# Antibody edits against LAMTOR4

The target is late endosomal/lysosomal adaptor and MAPK and MTOR activator 4 (LAMTOR4) from Strongyloidea.

Target sequence: MALDANFPFRWQIPDLCGYMVLSDGAILKSGGELSNRENIMPIIEKIMNMANLDVLPNTKFYQITVSYPEHFYAISQSGKYTYIVKRKVHA

Starting antibody Fv, numbered sequentially along each chain: VH: EVQLVQSGPEVKKPGASIKVSCRASGYTSTNASYTWVRQAPGQGLEWMGWISPQSGNTNSAQKFQGRVTMTTDTSTSTAYMEVRSLRSDDTAVYYCARIEADLLEDTDSFYWGQGTLVTVSS VL: DIVMTQSPLSLPVTLGQPASISCRSSRGLVDSNGYRGLNWFQQRPGQSPRRLIHNASTRDSGVPDRFSGSGSRTDFTLKISRVEAEDVGVYYCMQIFDQSPTFGQGTKVEIK

Predicted structure:
Amino acid sequence: MALDANFPFRWQIPDLCGYMVLSDGAILKSGGELSNRENIMPIIEKIMNMANLDVLPNTKFYQITVSYPEHFYAISQSGKYTYIVKRKVHA
Amino acid sequence: EVQLVQSGPEVKKPGASIKVSCRASGYTSTNASYTWVRQAPGQGLEWMGWISPQSGNTNSAQKFQGRVTMTTDTSTSTAYMEVRSLRSDDTAVYYCARIEADLLEDTDSFYWGQGTLVTVSS
Amino acid sequence: DIVMTQSPLSLPVTLGQPASISCRSSRGLVDSNGYRGLNWFQQRPGQSPRRLIHNASTRDSGVPDRFSGSGSRTDFTLKISRVEAEDVGVYYCMQIFDQSPTFGQGTKVEIK
Repeated sequence: MALDANFPFRWQIPDLCGYMVLSDGAILKSGGELSNRENIMPIIEKIMNMANLDVLPNTKFYQITVSYPEHFYAISQSGKYTYIVKRKVHA
Repeated sequence: EVQLVQSGPEVKKPGASIKVSCRASGYTSTNASYTWVRQAPGQGLEWMGWISPQSGNTNSAQKFQGRVTMTTDTSTSTAYMEVRSLRSDDTAVYYCARIEADLLEDTDSFYWGQGTLVTVSS
Repeated sequence: DIVMTQSPLSLPVTLGQPASISCRSSRGLVDSNGYRGLNWFQQRPGQSPRRLIHNASTRDSGVPDRFSGSGSRTDFTLKISRVEAEDVGVYYCMQIFDQSPTFGQGTKVEIK
């Protein structure tokens, strides 16, 4: 099945369903299925805090992936920015 | 800067298959896709299909459905496009292009391979 | 598929003079957010294509400001304000509004 007639970002990246870029507790950019989803920001922060606990010493996470049968969310940090990306995994 | 290097030119007979490779090097975003475009001699550009290396999702132009297979190998940063059951009117230069999104800048970049001439003749 | 129709198909121009290329789509290319799914590409002789304009009117990085794009819905135009020798080539519009992108036929620009 083809994606919706409109790509969320017009970049022809077919698995990219939505994204959010956070900085300093605020949404800088968002698109697609994650447009202006302020209600998930505290949840994302909790997930990242748990991944940074001392139980995983000597390793800073590169990416946290939360996977479901037909999509996943990827959470990563680069500089002062936090990226949340929703991707479809079904052709 | 991202560079795309495609496999060399090939001559094929009708009914054969061709698999063109496209190796990416340099900066590589995780938010990217590949597009394949062909150009018959003296003709315009024709979109063939796209593939996401992250999910393997593909779509092909209707005229190629059933004859074209696109794949990627993320371990070698290489995209592949195969056309089966070649006909003389499949003679063309085949281009790969990699589209990389920059989520923060809300923009993208198009990088093109050098093209691969495939000649189909009896 | 969305049909993209360019005119003219051949455009001889005089150096230093303006050039204008039209592209018409069989469907509107503007989404609910105002994004226009229309790109312009240049292909110089013997070279791979190069994108000049995205979102109908936004120049790509490194593209000279003599190139400009305009239009909305179904009617789009690429303009070159002062044609230079390096502008010889074929120009294509391409819709990316749906998941089956299509190109226009191309407009060959040459110096007369």

All structures and binding outcomes here are computed predictions, not laboratory measurements.

## Heavy CDR-H3, CDR-H2 and light CDR-L3

In the starting design, our baseline, heavy Leu104 rests against target Tyr81. Should I expect asparagine in place of Leu104 to leave predicted binding intact, or change it?

Result: Change it, for the worse, so the baseline stays. Asparagine hydrogen-bonds to target Lys29 and Tyr83, but the Tyr81 contact goes, as do CDR-H1's bonds to target Arg87. This aromatic patch probably prefers a nonpolar partner.

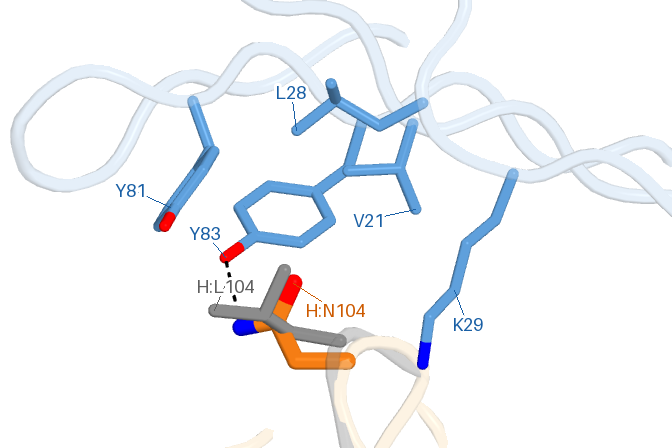
Asparagine in place of heavy Leu104 near target Lys29, Tyr81 and Tyr83, with the old side chain gray, the new orange and the target blue. Here and below, any dashes link polar atoms that lie close in one sampled model; some don't hold up in repeat predictions, and the text doesn't count them.

Heavy Asn57 contacts target His90 and Ala91, light Ile96 meets target Arg10 and Gln12, and light Pro101 has no steady partner. How does the modelled complex respond to leucine in place of both Asn57 and Ile96, with arginine in place of Pro101?

Result: It is stabilised, and this candidate becomes the baseline. The antibody shifts: heavy Leu57 lies against target Asp15, Lys88 and His90, light Leu96 meets target Trp11 and Gln12, and light Arg101 hydrogen-bonds to the Trp11 backbone. No single edit can take the credit.

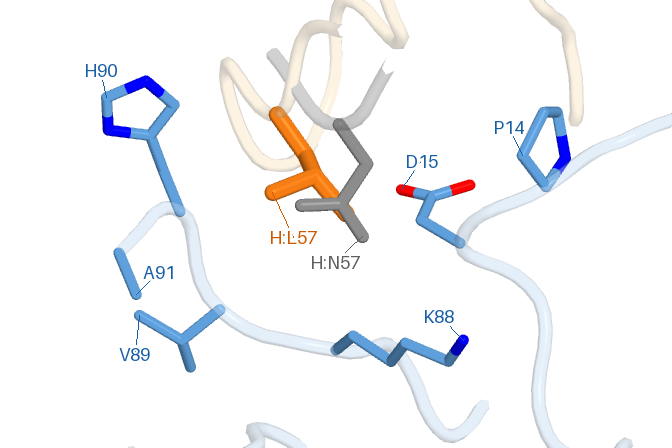
Leucine in place of heavy Asn57, near target Asp15, Lys88 and His90.

Heavy Leu104 still touches target Tyr81, and its backbone now bonds to target Lys29. True or false: alanine in place of Leu104 is predicted to favor binding.

Result: False; it strongly disfavors predicted binding, and no reliable pose emerges. As with asparagine, the likely cost is lost hydrophobic contact with the tyrosine.

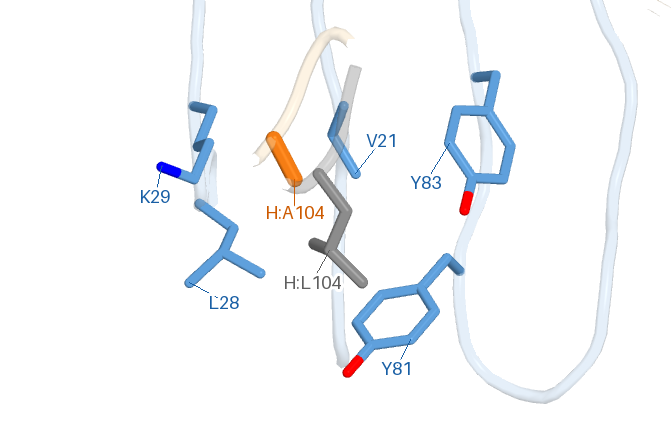
Alanine in place of heavy Leu104, overlaid on the baseline pose near target Tyr81 and Tyr83.

Heavy Ser52 hydrogen-bonds to target Asp15, heavy Leu57 lies against target Asp15, Lys88 and His90, and heavy Asp106 bonds to target Tyr19 and Lys29. Should I expect glycine in place of both Ser52 and Asp106, with valine in place of Leu57, to change predicted binding?

Result: No, it stays about level, and the baseline stands. The glycines only graze the target, while valine meets target Val89, His90 and Ala91. The contacts do not explain why losing those polar bonds costs so little.

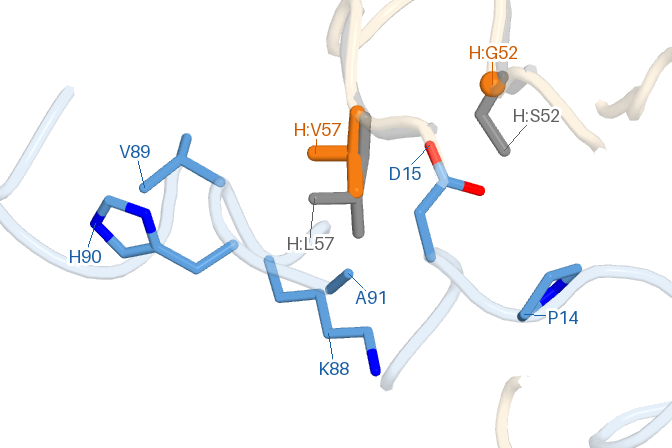
Valine in place of heavy Leu57 and glycine in place of heavy Ser52, near target Asp15 and His90.

## The heavy loops and their light-chain neighbours

Heavy Ser55 hydrogen-bonds to target Asp15 and touches target Phe72. What does leucine in place of Ser55 do to the modelled bound state?

Result: It is greatly destabilised, with no dependable pose. Leucine cannot make serine's hydrogen bond and may be too bulky here.

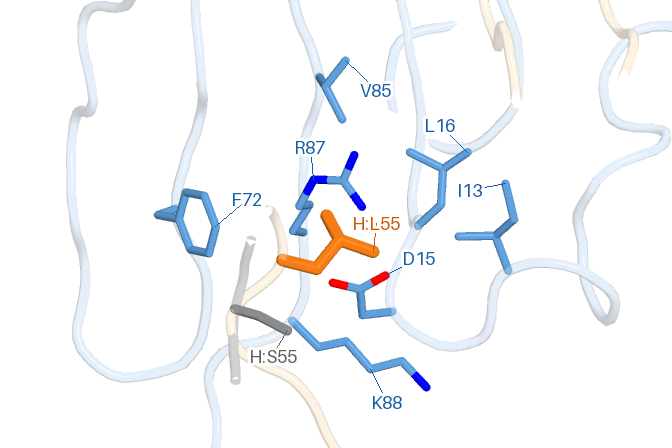
Leucine in place of heavy Ser55, overlaid on the baseline pose near target Asp15 and Phe72.

Heavy Ala32 grazes target Ile13 and Arg87, heavy Thr58 has no steady partner, and light Phe97 leans on target Trp11. True or false: arginine in place of Ala32, glutamate in place of Thr58 and leucine in place of Phe97 together favor predicted binding.

Result: False; the candidate fares far worse and cannot be placed confidently. Crowding by arginine or loss of the aromatic contact could be responsible.

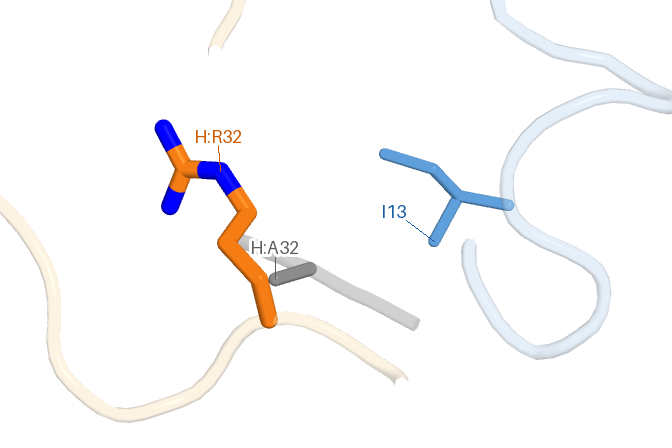
Arginine in place of heavy Ala32, overlaid on the baseline pose near target Ile13.

Heavy Asp108 sits against target Phe9 and Gln12. Should I expect methionine in place of Asp108 to alter predicted binding?

Result: Yes, for the better, giving a new baseline. Methionine keeps both contacts and adds target Pro8. A flexible nonpolar chain probably suits these rings better than a charge that must shed water.

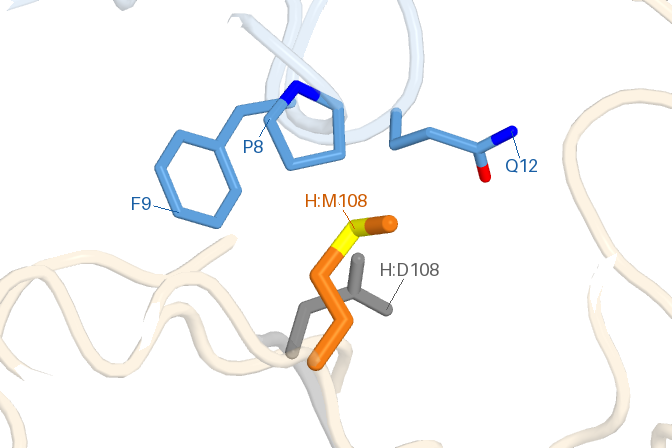
Methionine in place of heavy Asp108, near target Pro8, Phe9 and Gln12.

Heavy Ser33 touches target Ile13, heavy Gln54 lies along target Arg87, and light Gly37 brushes target Trp11. How would you characterise the modelled effect of glutamine in place of Ser33, tyrosine in place of Gln54 and serine in place of Gly37?

Result: The complex is greatly destabilised. None of the new residues makes firm contact, and the light chain loses packing on target Arg10 and Trp11. The larger side chains may prevent close approach, though no one edit is isolated.

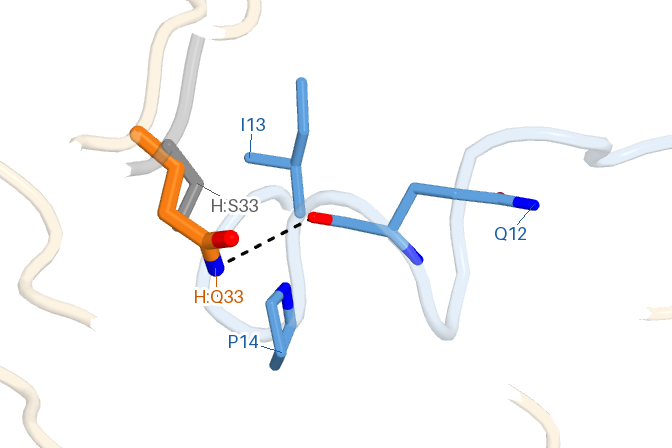
Glutamine in place of heavy Ser33, near target Gln12, Ile13 and Pro14.

Heavy Ser55 retains its bond to target Asp15 and its contact with target Phe72. True or false: aspartate in place of Ser55 favors predicted binding.

Result: False; the prediction is far worse. Aspartate forms a salt bridge with target Arg87, but the pose shifts and both heavy-chain serine bonds to Asp15 disappear. Like charges probably repel, and, as with leucine, the hydroxyl donor is gone.

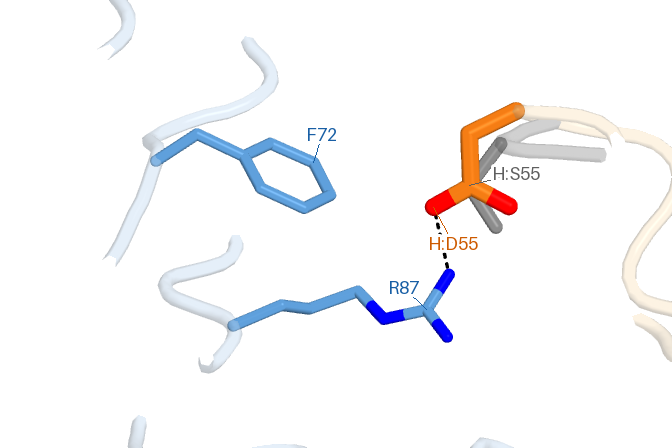
Aspartate in place of heavy Ser55 near target Phe72 and Arg87, with the baseline overlaid on the new pose.

## Light CDR-L1 and the adjoining loops

Heavy Asp106 bonds to target Tyr19 and Lys29, light Asp31 pairs with target Arg10 and touches Trp11, and light Asn39 bonds to target Gln12. Should I expect predicted binding to change with proline in place of Asp106, serine in place of Asp31 and lysine in place of Asn39?

Result: Yes, greatly for the worse, leaving no trustworthy pose. Both salt bridges become impossible, and proline may distort CDR-H3. Since an earlier candidate tolerates glycine at heavy 106, losing that charge alone is an unlikely explanation.

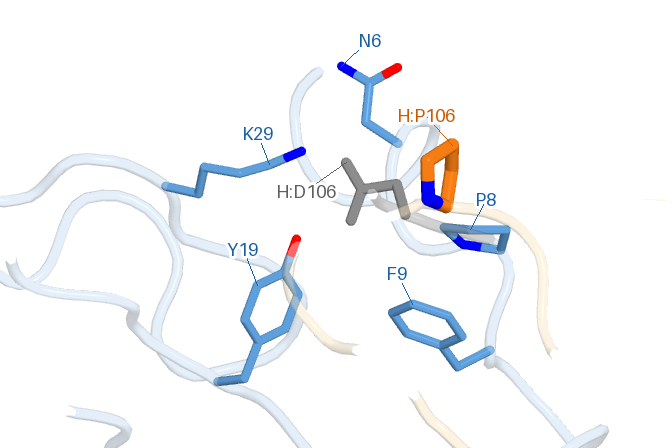
Proline in place of heavy Asp106, overlaid on the baseline pose near target Tyr19 and Lys29.

Heavy Leu57 covers target Asp15, Lys88, His90 and Ala91, while light Gly37 grazes target Trp11 and light Phe97 presses against it. How does the modelled complex fare with glycine in place of Leu57, asparagine in place of Gly37 and isoleucine in place of Phe97?

Result: It is destabilised. Glycine and asparagine hardly reach the target, isoleucine loses Trp11, and light Asp31 loses its salt bridge. Reduced packing at both sites is a plausible cause.

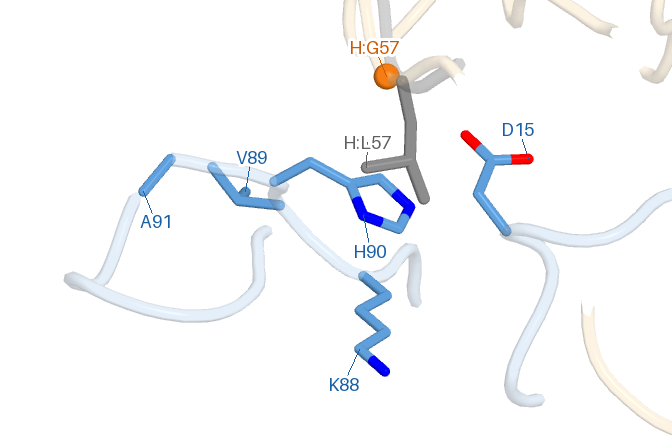
Glycine in place of heavy Leu57, near target Asp15, Lys88 and His90.

Light Tyr35 bonds to the backbone of target Asp4 and lies against Ala5, Phe7, Arg10 and Trp11. True or false: leucine in place of Tyr35 favors predicted binding.

Result: False; it is essentially unaffected, so the baseline stays. Leucine keeps the Arg10 and Trp11 contacts, suggesting these matter more than the hydroxyl's bond.

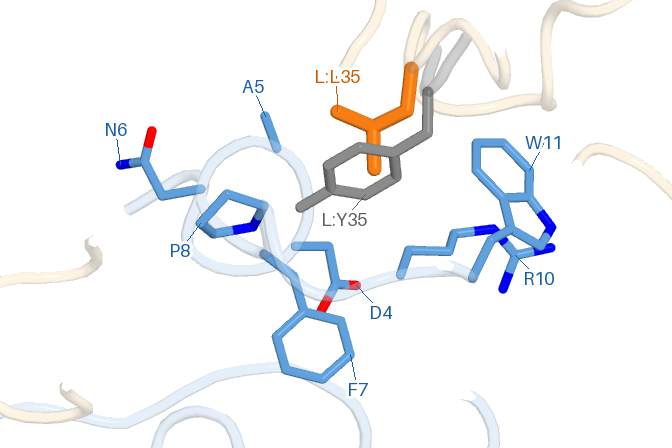
Leucine in place of light Tyr35, near target Phe7, Arg10 and Trp11.

Light Asn33 only skims target Met1, Asp4, Ala5 and Arg10. Should I expect tyrosine in place of Asn33 to change predicted binding?

Result: No, it stays about the same, and the edit is not kept. Tyrosine settles against target Arg10, but heavy Met108 loses target Pro8, perhaps offsetting the gain.

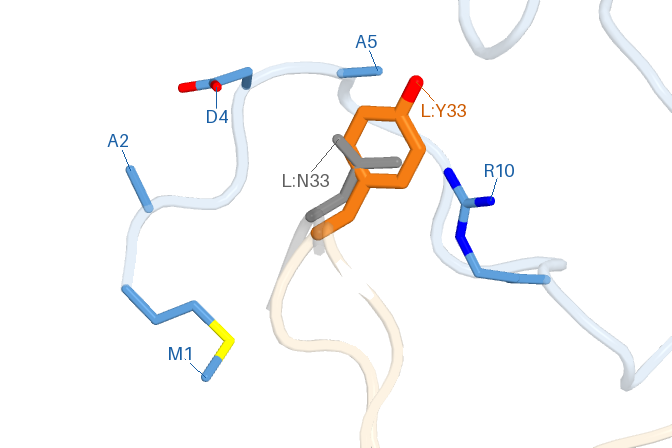
Tyrosine in place of light Asn33, near target Asp4, Ala5 and Arg10.

Heavy Thr107 scarcely reaches target Phe9. What is the modelled impact of methionine in place of Thr107?

Result: The bound state is essentially unaltered, and the baseline stands. Methionine is just as marginal a contact, so added hydrophobicity probably has nothing to act on.

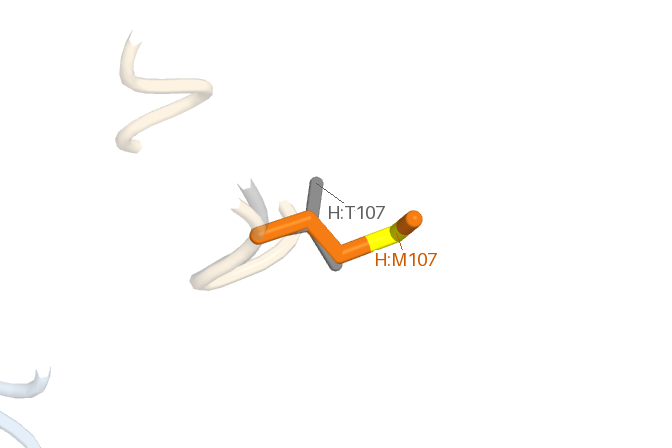
Methionine in place of heavy Thr107, with no target residue close enough to draw.

## Loops facing target Asp15, Trp11 and Lys29

Heavy Ser52 bonds to target Asp15, light Asp31 engages target Arg10 and Trp11, and light Leu96 touches target Gln12. True or false: aspartate in place of Ser52, leucine in place of Asp31 and isoleucine in place of Leu96 together favor predicted binding.

Result: False; the candidate is far worse, with no convincing pose. An acid facing Asp15 and the removal of Arg10's partner are both plausible causes.

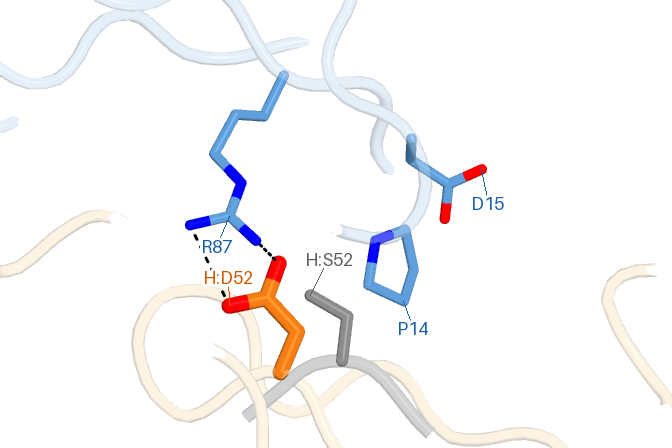
Aspartate in place of heavy Ser52, near target Pro14, Asp15 and Arg87.

Heavy Ser52 and Ser55 both bond to target Asp15, and heavy Leu104 meets target Lys29 and Tyr81. Should I expect predicted binding to change with leucine in place of Ser52, glycine in place of Ser55 and valine in place of Leu104?

Result: Yes, much for the worse. Valine keeps its predecessor's contacts and adds target Tyr83, but leucine merely rests on target Pro14 and Asp15, and glycine loses touch. Stripping Asp15 of both hydroxyl partners is the likelier cause.

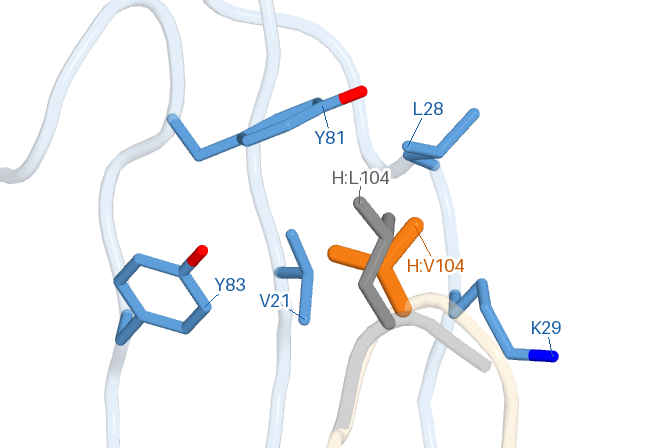
Valine in place of heavy Leu104, near target Lys29, Tyr81 and Tyr83.

Heavy Ser52 bonds to target Asp15, light Tyr35 spans target Asp4 to Trp11, and light Asn55 bonds to target Pro8 and Gln12. How would you characterise the modelled effect of glycine in place of Ser52, phenylalanine in place of Tyr35 and leucine in place of Asn55?

Result: The complex is about as stable, and the baseline stays. Glycine just brushes Asp15, phenylalanine retains Arg10 and Trp11, and leucine meets Pro8 and Trp11. Nonpolar contact may compensate for the lost hydrogen bonds.

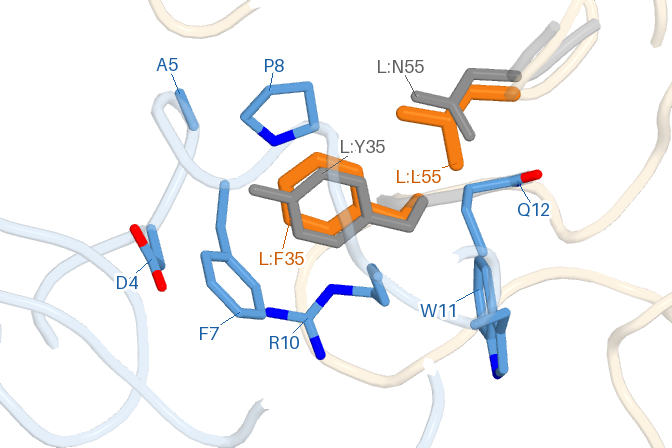
Phenylalanine in place of light Tyr35 and leucine in place of light Asn55, near target Pro8, Arg10 and Trp11.

Heavy Asp106 hydrogen-bonds to target Tyr19 and forms a salt bridge with target Lys29. True or false: glutamate in place of Asp106 favors predicted binding.

Result: True, and it becomes the baseline. Glutamate keeps both interactions, adds a bond to target Asn6 and packs against target Pro8, Tyr19 and Lys29. Its extra methylene probably supplies the reach.

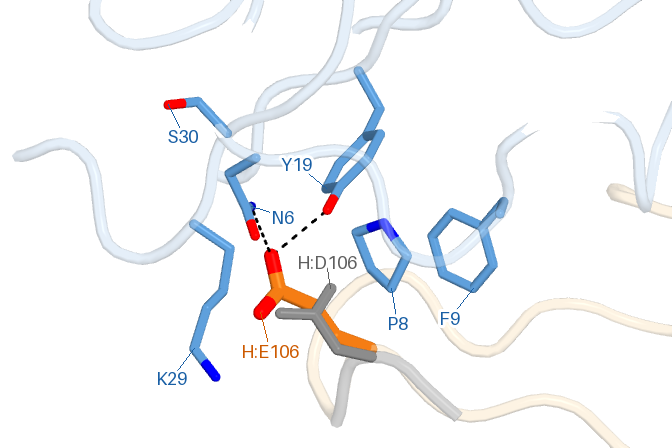
Glutamate in place of heavy Asp106, near target Asn6, Pro8, Tyr19 and Lys29.

## The whole interface

The best design carries heavy Leu57, Glu106 and Met108 with light Leu96 and Arg101. It is predicted to bind far better than the start, with a confidently modelled interface.

Final sequence: VH: EVQLVQSGPEVKKPGASIKVSCRASGYTSTNASYTWVRQAPGQGLEWMGWISPQSGLTNSAQKFQGRVTMTTDTSTSTAYMEVRSLRSDDTAVYYCARIEADLLEETMSFYWGQGTLVTVSS VL: DIVMTQSPLSLPVTLGQPASISCRSSRGLVDSNGYRGLNWFQQRPGQSPRRLIHNASTRDSGVPDRFSGSGSRTDFTLKISRVEAEDVGVYYCMQLFDQSRTFGQGTKVEIK

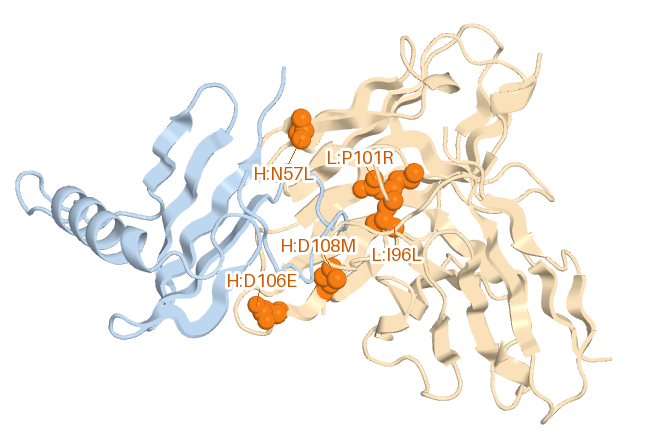
The final complex, with the target pale blue, the antibody pale orange and the changed side chains as orange spheres.

What does this target want from a binder?

The predictions favor leucine at heavy 104 against target Tyr81, a small hydroxyl at heavy 55 for target Asp15, a long acid at heavy 106 for target Tyr19 and Lys29, and a nonpolar chain at heavy 108 beside target Phe9. Evidence from combined edits also supports an aliphatic residue at heavy 57, and light Asp31, Leu96, Phe97 and Arg101 around target Arg10 and Trp11.

Light 33, light 35 and heavy 107 tolerate the replacements tried, with no predicted gain. The predictions argue against shrinking heavy 104 or making it polar, and against placing bulk or negative charge beside target Asp15 at heavy 55, and possibly at heavy 52.